# Reading the interface between a minibinder and YbeY

The surface covered on the bacterial endoribonuclease YbeY spans the face of a β-sheet, a neighbouring helix and their adjoining loops, mixing hydrophobic patches with charged side chains. A 63-residue minibinder meets it with two helices and an N-terminal loop.

Target sequence: MGKVNFEITTTALKGTLPRVPFENIKRKILGDSYDLSLVLIGDTLGKRLNKEHKNKNAPTNVLSFPLAKSEGEIFLNVRRAQRDARKFGHTPHEHVAFLFIHGCLHLKGFAHSRKMEEEEELLLKKLLK

Starting binder: MNYYVISLSELLSIIFAAFEDVMEDIEEDEDDLTEERVRAYLRNFVRFADRMLRRYLRQLRRQ

In silico complex, binder last:
């Protein structure tokens, strides 16, 4: 009935979509009315975006782009997130969720800080049961 | 908050890079490639390209 204003697309189909509750996470952090586009990308597009938008204070495998007051876009390199998960003490599953949470918090206006890091871990435990 | 504005050149570059990701996945699936899988790859790419175009057009209306 109500729209969540959330679209997921992918430019890389190898494997199934991760079992991350993206919609629930988006709703909890950004609300139903925020128009969010999540793009699951591969290394070629990821490298292109990182080259053009370095220093965005984000992990190299997720980029967030605020487009308007209640509109944003997140690019997330799933395969790279899964490869990097162990370095962060996460399962591959957890790390994809963590990066998406990170992206949503940036769109909400959080800057890199200890407060943001604490919020990310709290939300990860809460939303990825 | 500063909002991101994309140029047409940048938009096209992103769309081409996305297509390269699609081609890489198809190449990796070569032994298991079916018509259904190719159609899924293309469908997703077209959805992405359409979304990016719509985003660009919305941006133009804001300017």
């Amino acid at each position: 009935m109500g729209k969540v204003n959330f679209e997921i697309t992918t430019t890389a189909l190898k494997g199934t979509l991760p079992r991350v509750p993206f919609e629930n996470i988006k709703r909890k952090i950004l609300g139903d009315s925020y128009d969010l586009s999540l793009v699951l990308i591969g290394d070629t597009l990821g490298k292109r975006l990182n080259k053009e938008h370095k220093n965005k204070n984000a992990p190299t495998n997720v980029l967030s782009f605020p487009l308007a007051k209640s509109e944003g876009e997140i690019f997330l390199n799933v395969r790279r997130a899964q490869r990097d998960a162990r370095k962060f003490g996460h399962t591959p599953h957890e790390h994809v969720a963590f990066l998406f949470i990170h992206g949503c918090l940036h769109l909400k206006g959080f800057a890199h800080s200890r407060k943001m890091e604490e919020e990310e871990e709290l939300l990860l435990k809460k939303l990825l049961k | 908050m500063n909002y991101y504005v994309i140029s047409l050149s940048e938009l096209l570059s992103i769309i081409f890079a996305a297509f390269e990701d699609v081609m890489e996945d198809i190449e990796e699936d070569e032994d298991d490639l079916t018509e259904e899988r190719v159609r899924a790859y293309l469908r997703n790419f077209v959805r992405f390209a359409d979304r990016m175009l719509r985003r660009y057009l919305r941006q133009l209306r804001r300017q």

All structures and changes in binding described here are computed predictions, not measurements. Each mutant is compared with the working design, the best so far, which is initially the starting binder. Mutations are always in the binder.

## The sheet and its flanks

What does F48→D do in helix 2?

Result: It is predicted to be severely damaging. F48 rests against target T11, V39 and F75, whereas the aspartate mutant cannot be reliably placed on the target. Trading an aromatic ring for a charge on this largely hydrophobic patch is probably costly, and F48 stays.

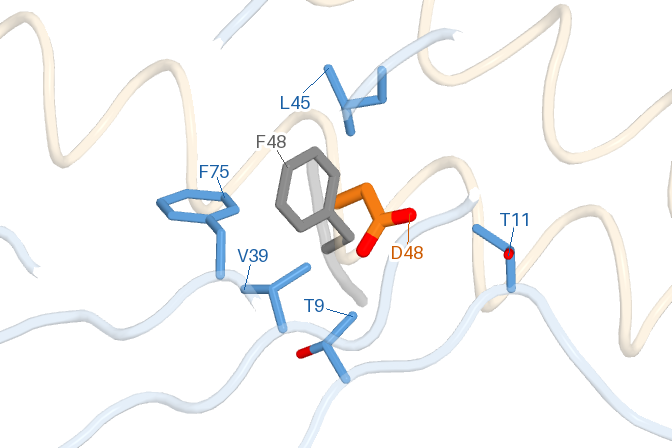
F48→D is shown with the old side chain in gray, the new one in orange, and target T9, T11, V39, L45 and F75 in blue. Here and below, any dashes link polar atoms that lie close in one sampled model; the discussion ignores those that don't recur across predictions.

How does E10→S fare in helix 1?

Result: The mutant ranks about the same and is not kept. E10 hydrogen-bonds to target H53 but lies near the similarly charged E52. Serine removes both the bond and the repulsion, which may offset each other, while binder S13 gains a hydrogen bond to target E52.

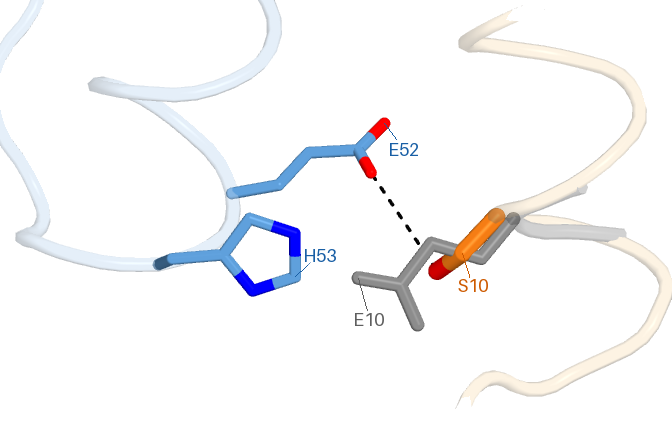
E10→S is shown beside target E52 and H53.

What follows from A40→L in helix 2?

Result: Leucine is predicted to be tolerated, with no gain. Alanine only grazes target L13, and leucine finds no lasting partner, suggesting a peripheral position. A40 remains.

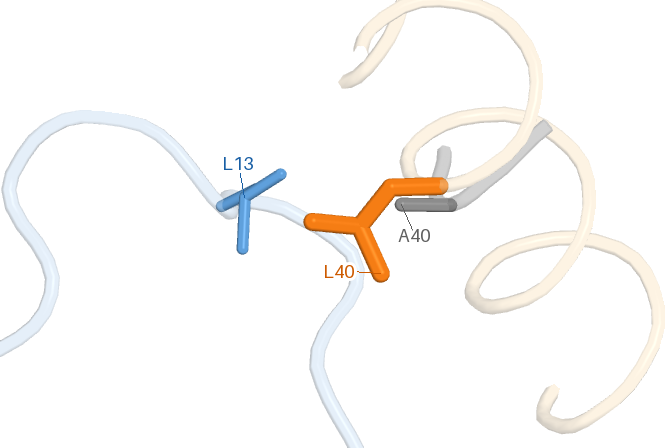
A40→L is shown with target L13.

Where does R55→Y, further along helix 2, rank?

Result: It ranks worse and is dropped. Tyrosine preserves arginine's contact with target L67 but loses the packing and salt bridge with target E73. The bridge from binder R62 to target E71 also goes, as does a hydrogen bond from binder D21 to target T44. This acidic stretch of sheet seems to prefer a positive partner.

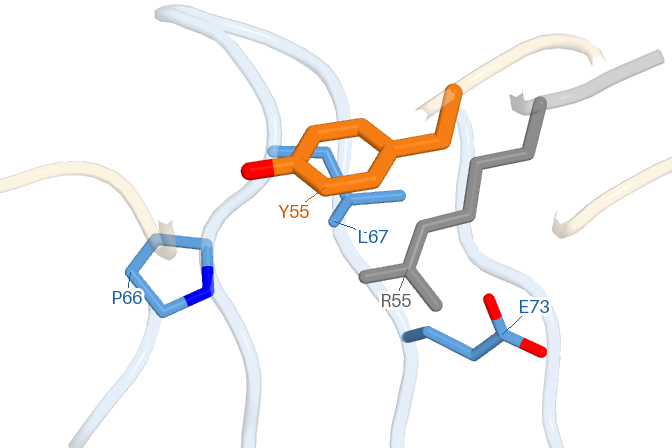
R55→Y is shown near target P66, L67 and E73.

## Helix 1 and the target's helix

What happens with D21→L?

Result: The mutant comes out far behind in the prediction. D21 hydrogen-bonds to the backbone of target G42, T44 and L45, where a helix begins. A carboxylate suits the exposed amide groups of a helix's first turn. Leucine cannot cap them, which may explain why no dependable bound arrangement emerges. D21 stays.

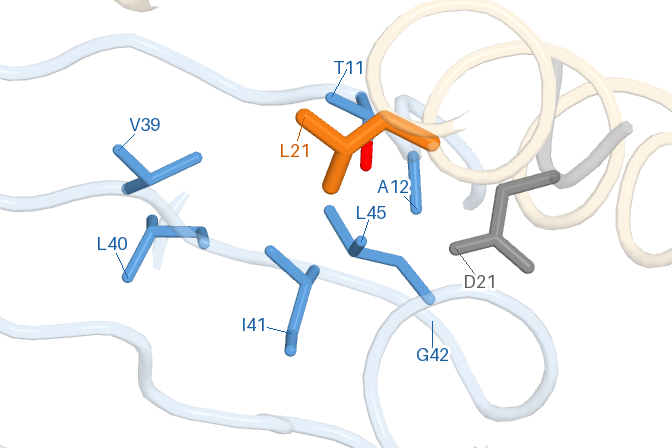
D21→L is laid onto the earlier design's pose, near target T11, I41, G42 and L45.

Does the neighbouring E20→V make a difference?

Result: It comes out level in the prediction and is not adopted. Valine leans on target T44 just as glutamate does, and binder S13 adds packing against target R48. The charge at position 20 appears dispensable.

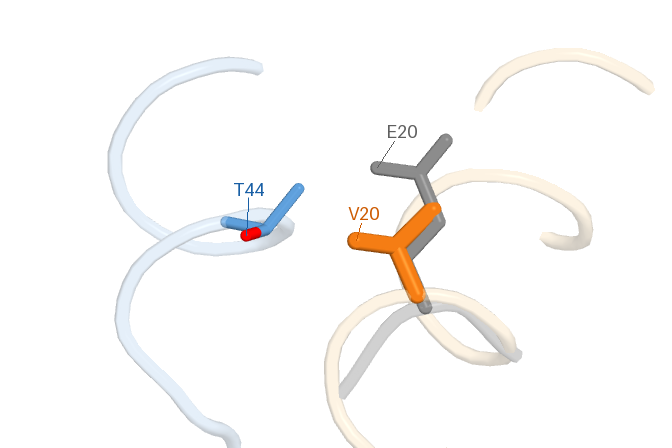
E20→V is shown beside target T44.

How does an aromatic ring fare in D21→F?

Result: It is predicted to diminish binding sharply and is discarded. The model finds no convincing complex. Like leucine, phenylalanine cannot take over aspartate's hydrogen bonds to the target backbone, and its bulk may add crowding.

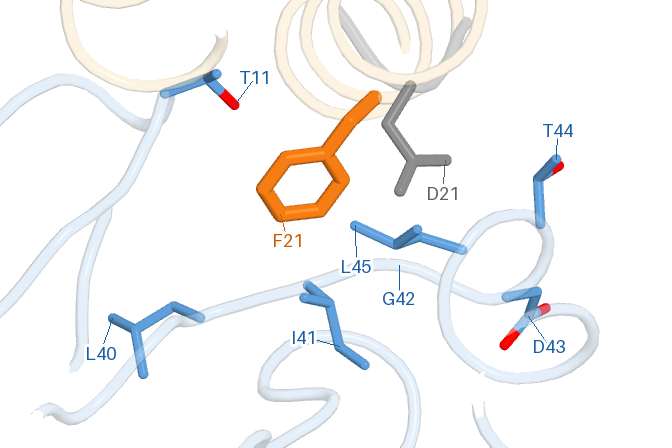
D21→F is shown among target T11, G42, D43, T44 and L45.

What comes of removing a methyl group with A17→G?

Result: The ranking is essentially unchanged, so A17 remains. Alanine nestles against target T44, L45 and R48, which glycine only skims. Binder D21 shifts some contact from target T44 to T11. New links from binder E20 to target R48 and from binder S13 to target E52 may compensate for the lost packing.

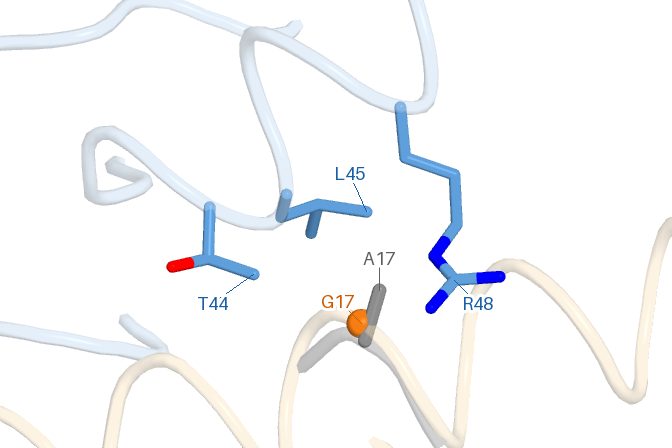
A17→G is shown facing target T44, L45 and R48.

## The N-terminal loop

What is the effect of N2→I?

Result: The mutation is predicted to be tolerated but is not carried forward. Both side chains merely brush target P66, so the added hydrophobic surface apparently finds little use.

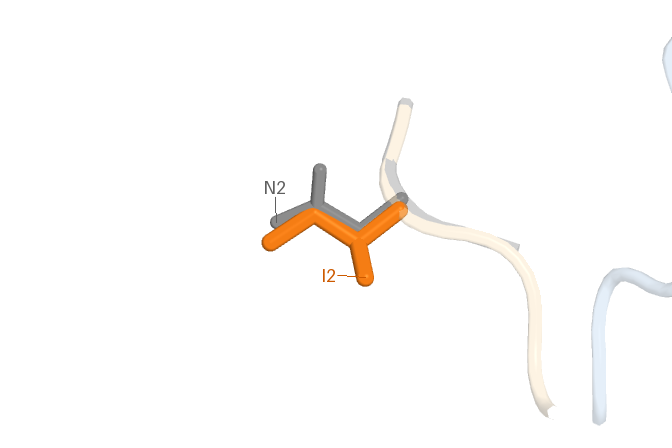
N2→I is shown with no target residue near enough to draw.

How does Y4→K compare with the working design?

Result: The two rank about equally, and Y4 stays. Lysine retains tyrosine's hydrogen bond to target H53, its packing against H53 and F65, and its backbone pairing with P66. Contact with target L67 is lost, and binder D21 again shifts from target T44 toward T11. The ring itself seems unnecessary.

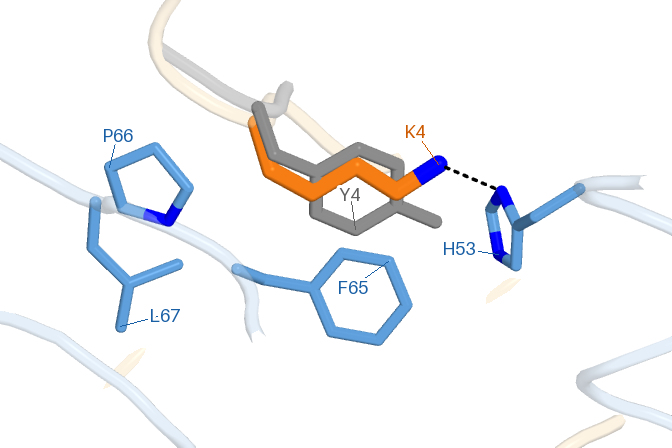
Y4→K is shown with target H53, F65, P66 and L67.

## Around target T10 and T11

What does N44→Y do in helix 2?

Result: It comes out behind in the prediction and is set aside. Asparagine lies against target T10 and L13, and tyrosine keeps both while also reaching T9. These contacts do not explain the setback.

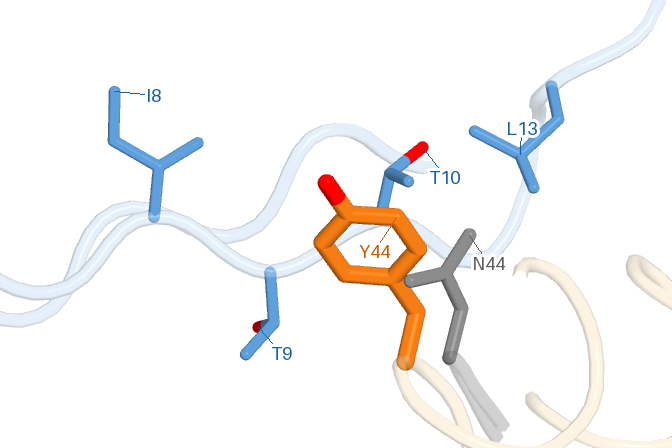
N44→Y is shown alongside target I8, T9, T10 and L13.

How does helix 1 take D21→P?

Result: The mutant ranks far worse and is rejected, with no trustworthy placement on the target. Proline may distort the helix, but leucine and phenylalanine also fall far behind here. The likeliest shared cause is the loss of aspartate's capping hydrogen bonds.

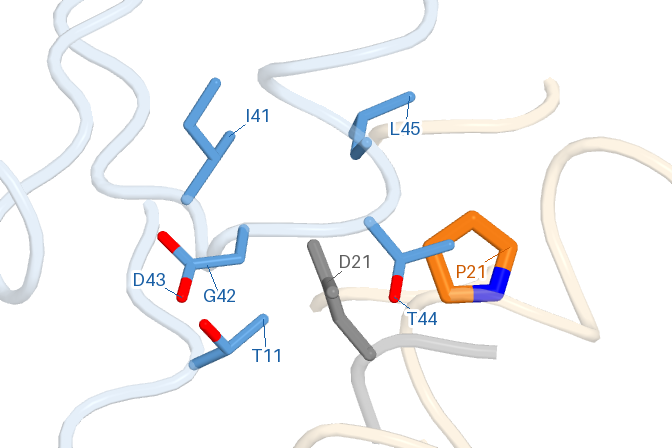
D21→P is shown near target T11, G42, T44 and L45.

What comes of removing a methyl group with A18→G, also in helix 1?

Result: It is predicted to boost binding greatly, and this mutant becomes the working design. Alanine presses against target T11, while glycine makes only glancing contact with T11 and L45. Binder D21 trades a hydrogen bond and packing at target T44 for a hydrogen bond to T11, keeping its bonds to the target backbone. Binder F48 exchanges target F75 for L45, and binder M52 reaches target E73.

Losing the methyl may let both helices settle more snugly. The D21 shift alone is unlikely to account for the gain, since it also appears in mutants that rank level.

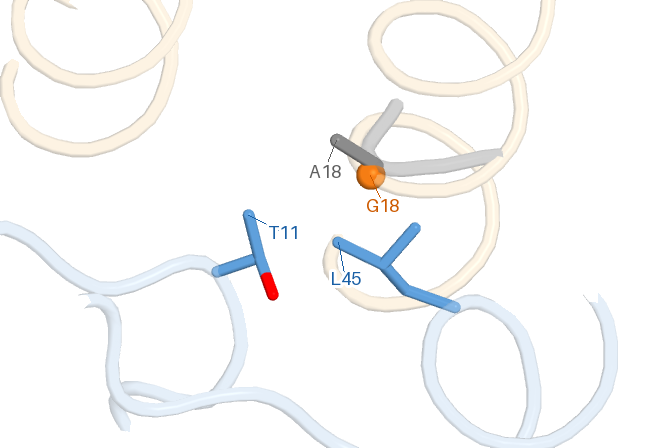
A18→G is shown with target T11 and L45.

## The rim of the interface

With G18 in place, what does Y4→D do in the N-terminal loop?

Result: It is predicted to be advantageous and joins the working design. Aspartate keeps the contact with target F65 and the backbone pairing with P66, but gives up target H53 and L67. As with lysine, the ring seems expendable, although no new contact explains the improvement.

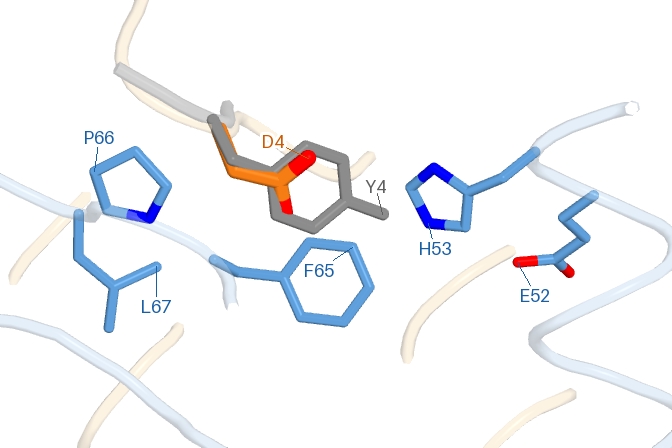
Y4→D is shown near target E52, H53, F65, P66 and L67.

Where does D25→L, late in helix 1, rank?

Result: It ranks better and is carried forward with G18 and D4. Aspartate touches target K14, hydrogen-bonds to the backbone of L13 and K14, and forms a salt bridge with R79. Leucine drops those polar links and lies against target A12 and K14. Binder Y41 also loses target L13, and binder R47 loses target I8 and T9.

Perhaps aspartate's bonds here do not repay the cost of shedding water, and leucine's greater helix propensity may also help.

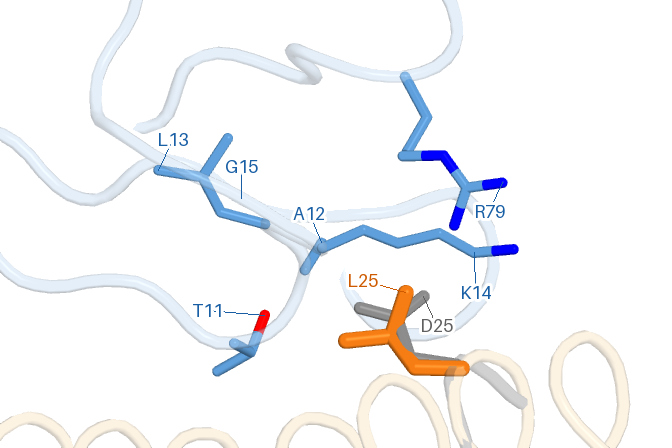
D25→L is shown among target A12, L13, K14 and R79.

What follows from R58→A in helix 2?

Result: Alanine is predicted to be tolerated without benefit, so R58 stays. The salt bridge to target E71 disappears, and alanine makes no persistent contact. Binder R51 picks up bridges to target E71 and E73, possibly making up the loss.

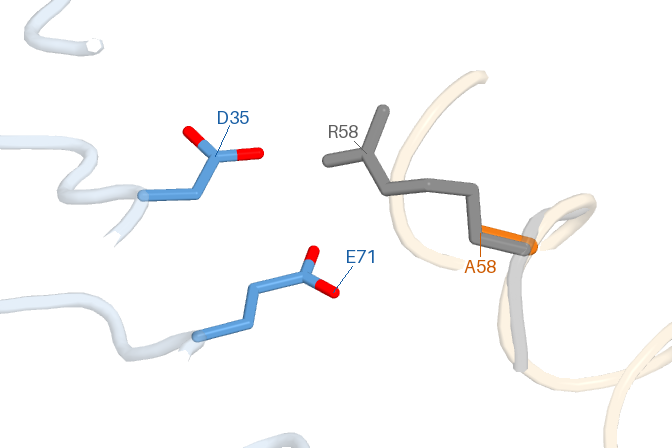
R58→A is shown with target D35 and E71.

## The whole interface

The best design carries Y4→D + A18→G + D25→L. It comes out far ahead of the starting binder in the prediction, with a confidently modelled interface.

Final sequence: MNYDVISLSELLSIIFAGFEDVMELIEEDEDDLTEERVRAYLRNFVRFADRMLRRYLRQLRRQ

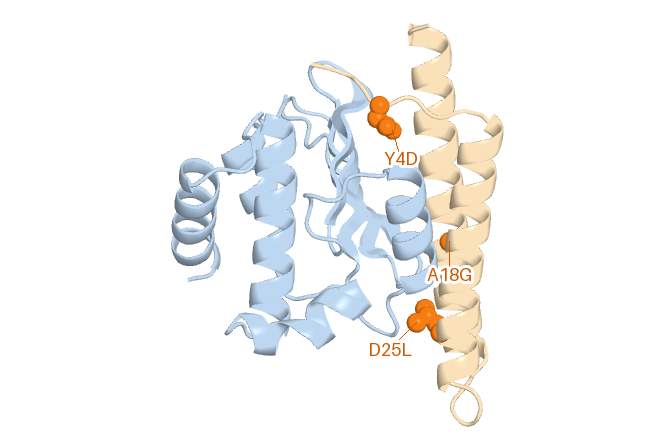
The final complex is shown with the target in pale blue, the binder in pale orange, and the side chains that differ from the start as orange spheres.

The predictions favor a binder anchored by aspartate at position 21, capping the target's helix, and a large hydrophobic side chain such as phenylalanine at 48, against target T11, V39 and L45. Nearby, they prefer glycine to alanine at 18, and leucine to aspartate at 25. Arginine is favored at 55, opposite target E73. The N-terminal loop pairs with the backbone of target P66 and, of the residues tried at position 4, does best with aspartate.

Binder positions 2, 10, 17, 20, 40 and 58 each tolerate the one substitution tried. The predictions argue against nonpolar replacements at 21, an acid at 48, and tyrosine at 44 or 55.